# Nanobody mutations against a CMP/dCMP-type deaminase domain-containing protein

The surface covered by the nanobody lay near the N-terminus of the target, a CMP/dCMP-type deaminase domain-containing protein. It comprised a helix face with aromatic, aliphatic and charged side chains, together with a neighbouring strand. All structures and binding effects described here were computed, not measured.

Target sequence: MTARKTRPSWDEYFIELAQIVKKRSNCLRTAYGALIIKNYRIISTGYNGTPHGIKNCFDGGCERCAKREKGEIKTHEYQESCICIHAEQNAIIQAAYQGSSTKGGTMYSTISPCSSCAKMIINAGIKRFVYEKLHHDEEGIKLLQMAKVEILVK

Starting nanobody: EVQLVESGGGLVQPGGSLRLSCAASGVTEEVVSMGWFRQAPGKGREFVATHLSYDGTDRTNYADSVKGRFTISRDNAGNSVYLQMNSLRAEDTAVYYCLFLTLDFSRGGVFTEYWGQGTQVTVSS

A model of the two together, with the target as the first chain:
């Protein structure tokens, strides 16, 4: 992929904040972070991890992630049994929990979305998506393109 | 209670310089970003410059419109941030606000935004 070089300094700032948010993840999987921004204000944040009230992934709260860490299954196997919530999903849910609209917002994420997250991003009314690292599965990016969500890489 | 006090605004001719200061008191949480934003009459608030400092990282970001003319800096001994503004133009006329962004590392991982009262910068011939 040839990324078009951009100069909006807001995007650089918010991507760096997403990097800070991902440090809150205690997931055995790779850590991810996301933010939703409207009018240069932080609406919500999200990092990947187990649902609220369930033991952290690092402490064994997700059996699928524990098996993967031990080498008993591979990264792509049994993904449907994973109970960890993605950073993008948590950012949207935090906005909903707080009663804040995401319509017209920009999502900043440390990684491009999977197809499941892309569906939620689209229906949350997010119009612009900025990511740092491209996920090898590009189906989420294709969905965002079909929905005419503006996409930038940082 | 956190308080931010901006100073250094004023009236200046095009091509002139100003130095804005923002001092924070009462901050007990870890400050992960300090920055300057501005708002011209009838417009939305606009990013100007930020200094991100977290976990050994030290990064600055500037809006394209101010790159090469504005310099953000901080007082390493205290909670103060500065904006040196050179080669000022009429379009730089705005109320300038400082922002301190803290991250609460307790359960939830929540950013808190602390805004100053604003200081007026007017660039007029």
């Amino acid at each position: 992929m040839t990324a078009r070089k951009t100069r909006p300094s807001w995007d650089e700032y918010f991507i760096e904040l997403a990097q800070i948010v991902k440090k809150r993840s205690n997931c055995l999987r790779t850590a991810y972070g996301a933010l939703i921004i409207k009018n240069y204000r932080i609406i919500s944040t999200g990092y990947n991890g187990t649902p609220h009230g369930i033991k952290n992934c690092f402490d064994g709260g997700c059996e699928r992630c524990a098996k993967r860490e031990k080498g008993e299954i591979k990264t792509h196997e049994y993904q449907e049994s994973c109970i960890c919530i993605h950073a993008e999903q948590n950012a949207i849910i935090q906005a909903a929990y707080q009663g804040s609209s995401t319509k017209g917002g920009t999502m900043y994420s440390t990684i491009s979305p999977c197809s499941s997250c892309a569906k939620m991003i689209i229906n949350a009314g997010i119009k612009r998506f900025v990511y740092e690292k491209l996920h090898h599965d590009e189906e989420g990016i294709k969905l965002l393109q079909m929905a005419k969500v503006e996409i930038l890489v940082k | 209670e956190v308080q931010l006090v901006e100073s250094g605004g004023g009236l200046v001719q095009p091509g002139g310089s100003l130095r804005l200061s923002c001092a924070a008191s009462g901050v007990t949480e870890e400050v992960v970003s300090m920055g300057w934003f501005r708002q011209a009459p009838g417009k939305g608030r606009e990013f100007v410059a930020t200094h991100l400092s977290y976990d050994g990282t030290d990064r600055t970001n500037y809006a394209d419109s101010v790159k090469g003319r504005f310099t953000i800096s901080r007082d390493n001994a205290g909670n103060s941030v500065y904006l040196q503004m050179n080669s000022l133009r009429a379009e730089d006329t705005a109320v300038y606000y400082c922002l301190f962004l803290t991250l609460d590392f307790s359960r939830g991982g929540v950013f808190t935004e602390y805004w100053g009262q604003g200081t007026q910068v007017t660039v007029s011939s």

Residues are numbered sequentially along each chain, not by an antibody scheme. In the starting model, the binder's framework lay against target S9, W10 and Y13. CDR2 followed the helix past target E16, I20 and K23, while CDR3 reached from target L17 and R24 across to R41, I42 and T45.

Every mutation was in the binder. Each mutant was built on and compared with the reference, the best design up to that point.

## 1. Y54V/D55L

In CDR2, Y54 packed against target I20 and K23, and D55 formed a salt bridge with K23. Given Y54V/D55L, the binder was predicted to bind far worse, and the starting design remained the reference. The mutant could not be placed reliably on the target. Losing a ring and a negative charge beside the same lysine may have been responsible, but the two effects could not be separated.

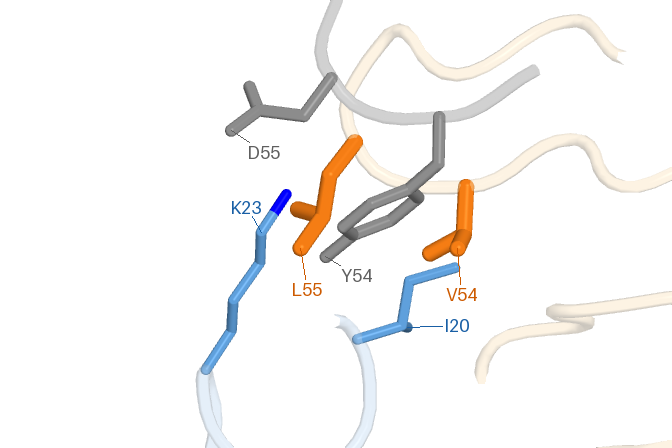
Y54V/D55L beside target I20 and K23, with old side chains in gray, new ones in orange and target residues in blue. Each close-up shows one of several predicted models, with close polar atoms joined by dashes; the description keeps to bonds found in a majority of the models.

## 2. L52I

L52 in CDR2 rested on target E16 and I20. Predicted affinity rose with L52I, which became the reference. The isoleucine contacted target Y13, E16 and L17, although binder Y54 slipped off target K23. Isoleucine branches closer to the backbone than leucine, and that shape probably sat better against the hydrophobic part of the helix.

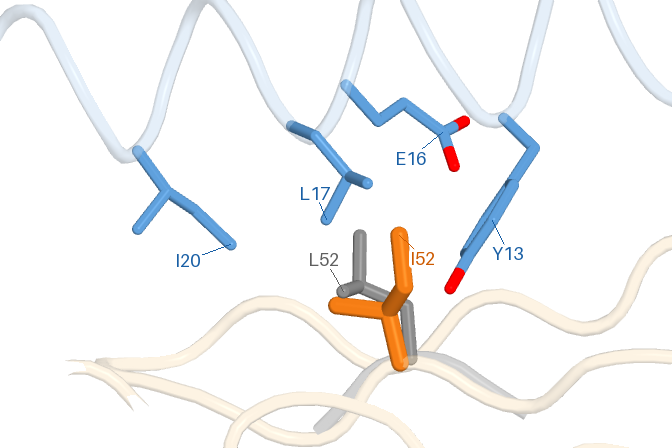
L52I with target Y13, E16, L17 and I20.

## 3. F111M/E113D

In CDR3, F111 covered target L17, I20, V21, I42 and T45. E113 paired with target R41, touched I42 and hydrogen-bonded to its backbone. The computed verdict on F111M/E113D was greatly improved binding, and both mutations were carried forward.

M111 touched only target L17 and I42, while D113 kept the glutamate's interactions and also lay against R41. Binder I52 gained target I20 and binder R45 gained target Y40, though the D55 salt bridge was among the contacts lost. A flexible methionine and a shorter acid may have let CDR3 settle more comfortably, but neither could be credited alone.

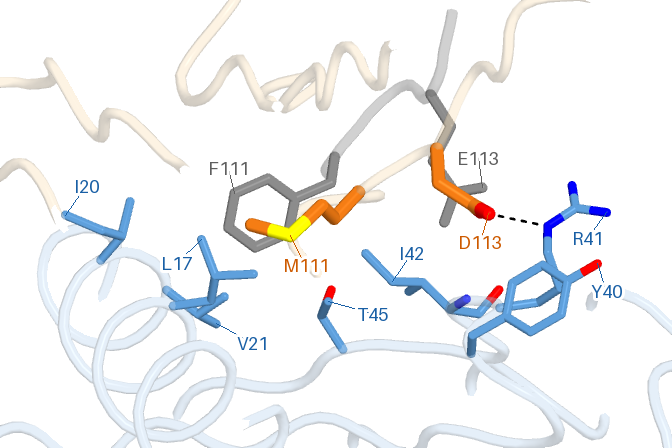
F111M/E113D with target L17, I20, V21, Y40, R41, I42 and T45.

## 4. M111L

M111 bridged target L17 on the helix and I42 on the strand. M111L took predicted binding down, so methionine stayed. Leucine added contacts with target V21 and T45, but binder D113 lost its hydrogen bond to the target I42 backbone. The branched side chain may have fitted this site less easily, despite touching more of it.

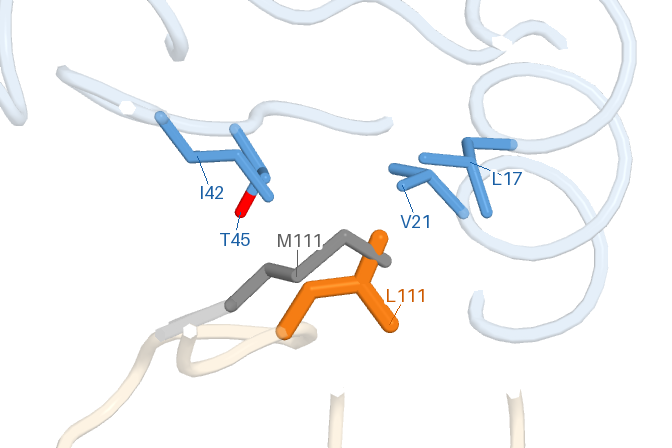
M111L with target L17, V21, I42 and T45.

## 5. L103I

L103 in CDR3 leaned on target R24. Relative to the reference, L103I made an equivalent binder in the prediction and was not kept. Isoleucine only grazed target V21, and binder D113 no longer packed against target I42. The leucine's contact with R24 apparently contributed little.

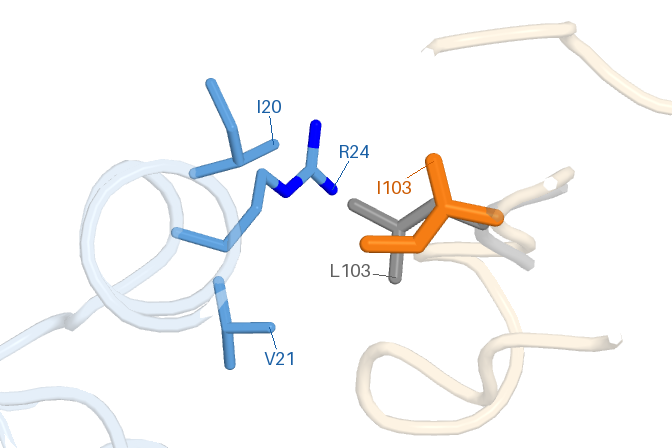
L103I near target I20, V21 and R24.

## 6. T57H

T57 in CDR2 touched target I20 and hydrogen-bonded to K23. With T57H, the binder was expected to bind about as well as before, and the reference stood. Histidine kept the I20 contact but packed against and hydrogen-bonded to target E16 instead of K23. Trading one polar partner for another was plausibly an even exchange.

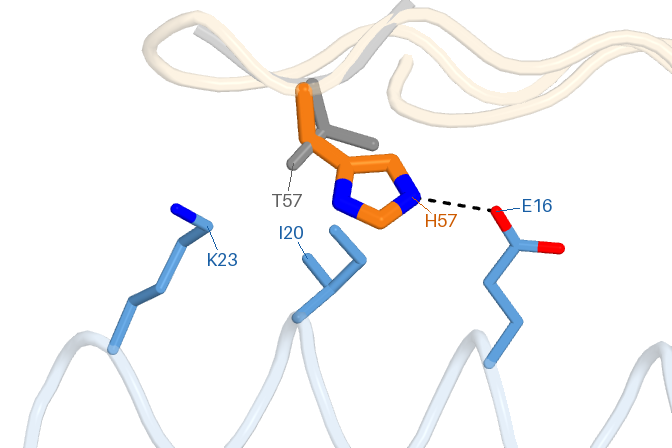
T57H with target E16, I20 and K23.

## 7. D113N

D113 lay against target R41 and I42, forming a salt bridge with the arginine and a hydrogen bond to the isoleucine's backbone. Predicted affinity fell with D113N, and aspartate was retained. Asparagine preserved the packing and hydrogen bond but not the salt bridge. Since the two residues are nearly the same shape, the missing charge was the likely cause. A new salt bridge between binder R59 and target E12 did not make up for it.

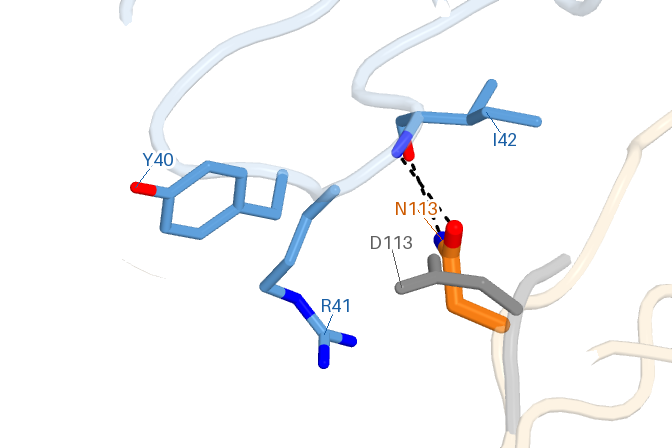
D113N with target Y40, R41 and I42.

## 8. Y54D/S106F

Y54 lay across target I20 and K23, whereas S106 in CDR3 had no lasting target contact. The computed verdict on Y54D/S106F was much weaker binding, and both mutations were dropped. D54 formed a salt bridge with target K23, but binder D55 lost its contacts with that lysine and binder T57 left target I20. F106 found no stable partner. The pattern suggested that a charge could not replace the tyrosine's packing, although an indirect effect of F106 remained possible.

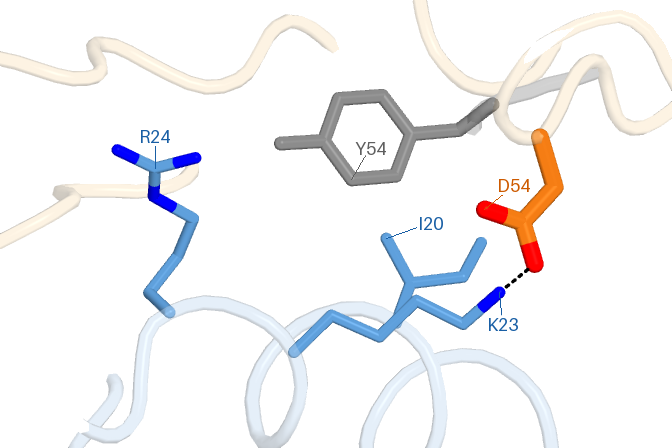
Y54D with target I20, K23 and R24.

## 9. S106K

S106 had no persistent partner on the target. S106K left predicted binding level with the reference and was not adopted. Lysine made no lasting contact either, and elsewhere binder F47 picked up target W10. The position probably faced solvent, where a long charged side chain is easily accommodated.

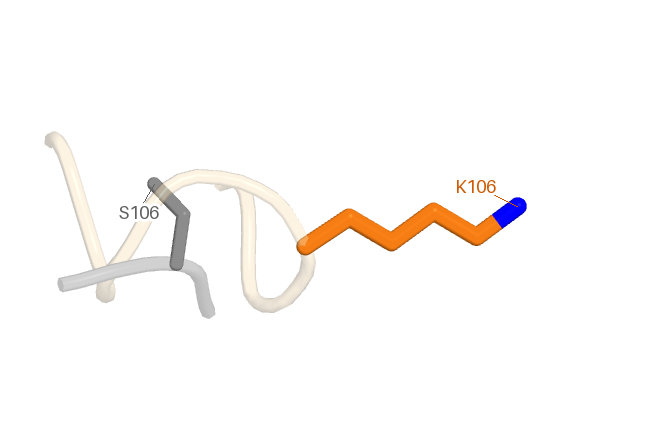
S106K, with no target residue close enough to be drawn.

## 10. G109V

G109 in CDR3 made a backbone hydrogen bond to target T45. Relative to the reference, G109V gave a better predicted binder and became the new reference. Valine kept that bond, added a backbone hydrogen bond to target Q94 and packed against target R24 and Y47. It likely filled space that glycine had left empty, and may also have stiffened the loop.

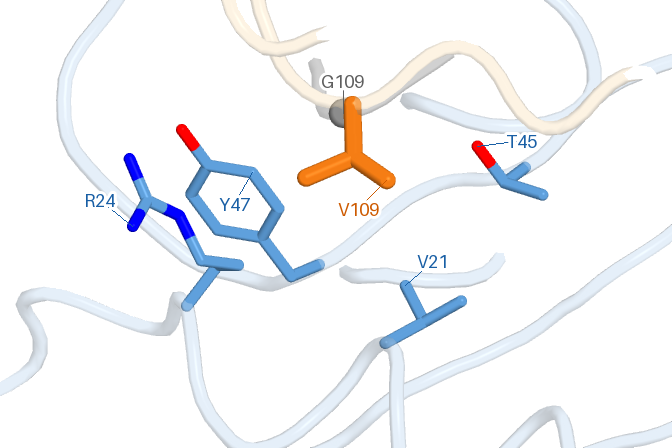
G109V with target V21, R24, T45 and Y47.

## 11. L103K/D113E

L103 now only brushed target I20, while D113 held target R41 and the I42 backbone. Given L103K/D113E, the binder was predicted to bind far worse, so the reference was unchanged. No trustworthy binding arrangement emerged. A lysine near the hydrophobic helix face and target R24 could have been unfavorable, as could the longer acid. Glutamate had paired with target R41 in the starting design, however, so the loss could not simply be assigned to it.

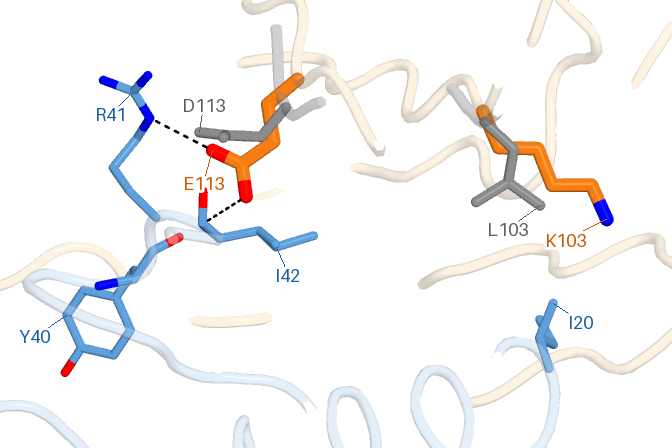
L103K/D113E with target I20, Y40, R41 and I42.

## 12. I52L/M111L

I52 spanned target Y13, E16, L17 and I20, and M111 touched target L17 and I42. Predicted affinity dropped with I52L/M111L, and neither was kept. L52 retained only target I20, while L111 contacted target I42 and T45. Both had thus let go of L17, which may have loosened the hydrophobic centre of the interface. The result agreed with the earlier single mutants at these positions.

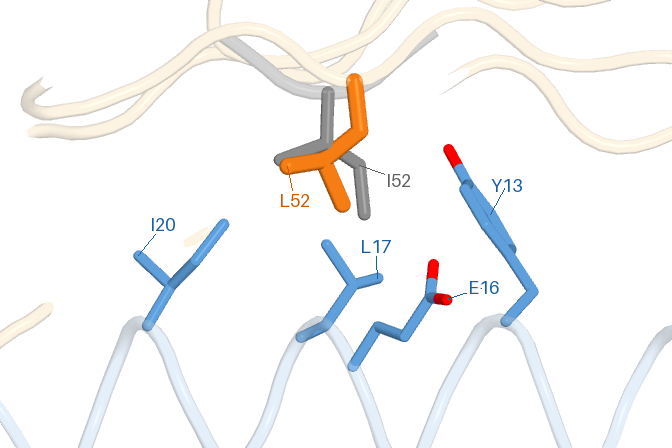
I52L with target Y13, E16, L17 and I20.

## 13. L101V

L101 in CDR3 packed against target Y13, L17 and I42. The computed verdict on L101V was steady binding, and leucine stayed. The shorter valine reached only L17, and binder I52 lost its contact with that residue. Binder M111, however, spread onto target I20 and V21, which may have offset the lost packing.

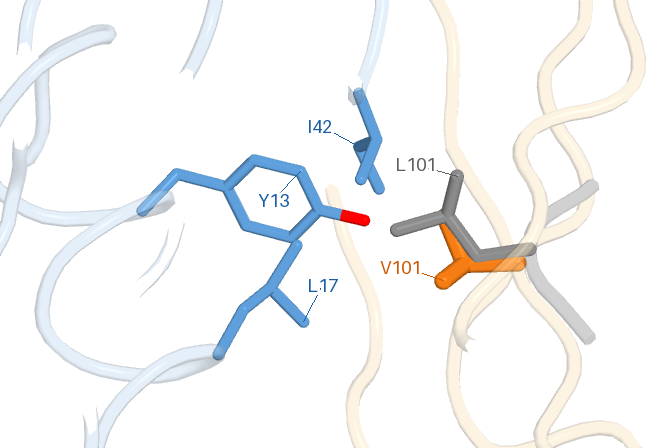
L101V with target Y13, L17 and I42.

## 14. M111L

M111 still sat on target L17 and I42, now in a reference carrying V109. M111L again lowered predicted binding and was set aside. Leucine kept both contacts and added target T45, but binder R107 lost target H52 and Y97. As in mutant 4, extra local contact came with a loss elsewhere in CDR3, suggesting that leucine shifted the loop.

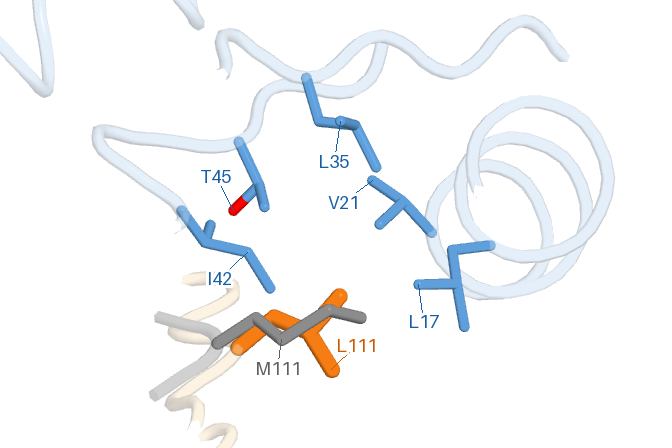
M111L with target L17, V21, L35, I42 and T45.

## 15. L101V/V110R

L101 contacted target Y13, L17 and I42, while V110 in CDR3 only skimmed target T45, Q94 and Q98. Relative to the reference, L101V/V110R gave an equivalent predicted binder and was not carried forward. Both new side chains made only faint contact with those same residues, and binder M111 again extended to target I20 and V21. Position 110 seemed too loosely engaged for the added size and charge to matter.

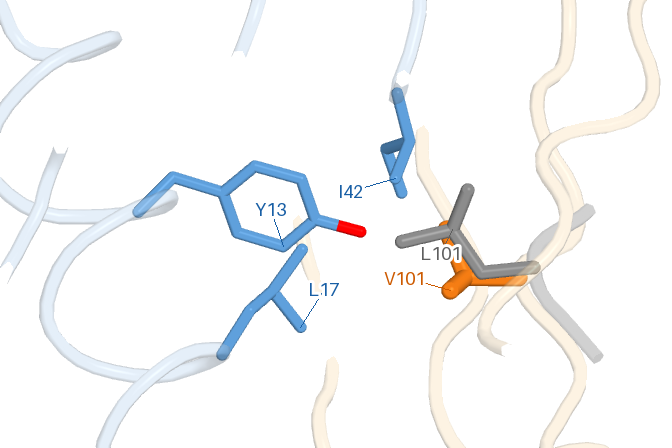
L101V with target Y13, L17 and I42.

## 16. Y54Q

Y54 rested against target I20 and K23. With Y54Q, the binder was expected to bind worse, and tyrosine was retained. Glutamine touched the same residues, and binder D55 exchanged its backbone hydrogen bond to target K23 for a salt bridge. Binder I52, however, lost target L17 and I20. The broad ring probably helped seat CDR2 on the helix, consistent with the valine and aspartate mutants at this position.

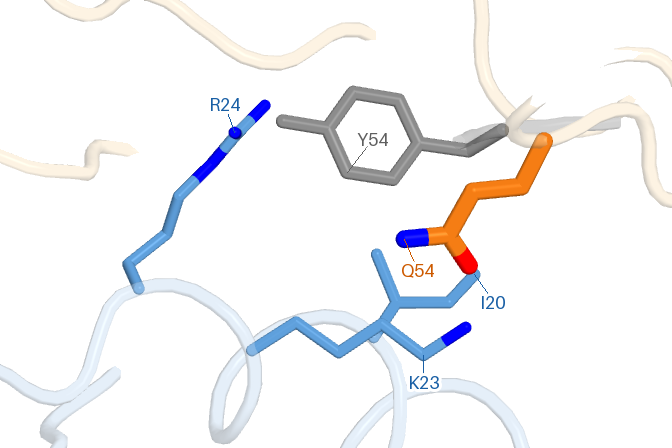
Y54Q with target I20, K23 and R24.

## 17. L101V/M111L

L101 and M111 both touched target L17 and I42, and L101 also reached target Y13. Predicted affinity stayed about level with L101V/M111L, leaving the reference in place. V101 contacted only I42, while L111 lay on target V21, I42 and T45. Because M111L alone had been unfavorable, the smaller valine may have made room for the branched leucine, though the contacts did not establish this.

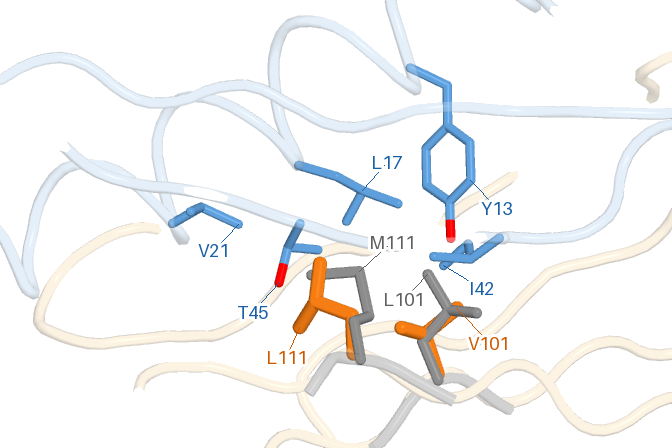
L101V/M111L with target Y13, L17, V21, I42 and T45.

## 18. S33L

S33 in CDR1 packed against target Y13 and hydrogen-bonded to it. The computed verdict on S33L was weaker binding, so serine stayed. Leucine lacked the hydrogen bond and only grazed target Y13 and L17. In the binder's framework, F47 lost target S9 and Y13, and R45 stopped packing on target Y40. A bulky group in place of the small hydroxyl probably disturbed the fit around Y13.

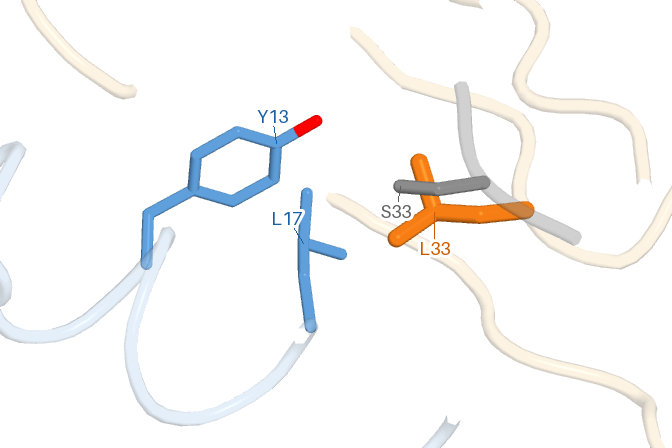
S33L with target Y13 and L17.

## The final design and what the target favored

The best design was mutant 10, which carried L52I/G109V/F111M/E113D. It was predicted to bind far better than the starting nanobody, with a confidently modelled interface.

Final nanobody: EVQLVESGGGLVQPGGSLRLSCAASGVTEEVVSMGWFRQAPGKGREFVATHISYDGTDRTNYADSVKGRFTISRDNAGNSVYLQMNSLRAEDTAVYYCLFLTLDFSRGVVMTDYWGQGTQVTVSS

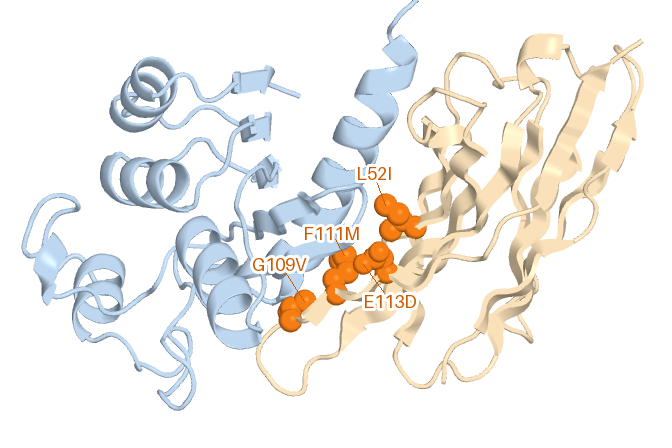
The whole final complex, with the target in pale blue, the binder in pale orange and side chains that differ from the start as orange spheres.

The predictions favored well-fitted hydrophobic side chains over target Y13, L17, I20 and I42. In the binder, that meant isoleucine at 52, methionine at 111 and tyrosine at 54, whose ring also covered target K23. Valine at 109 extended the packing to target R24 and Y47. Binder framework residues F37, R45, F47 and W115 surrounded target W10, but their importance was untested.

The favored polar anchors in the binder were a small hydroxyl at 33 for target Y13 and an aspartate at 113 for target R41 and the I42 backbone. Binder positions 57, 101, 103, 106 and 110 each tolerated a substitution with no predicted gain.

The predictions argued against losing the ring at 54, neutralizing 113, putting leucine at 33 or 52, and combining K103 with E113. Leucine at 111 was tolerated only alongside valine at 101. Extra contacts at a mutated position were a poor guide by themselves, since they often came with losses elsewhere in the interface.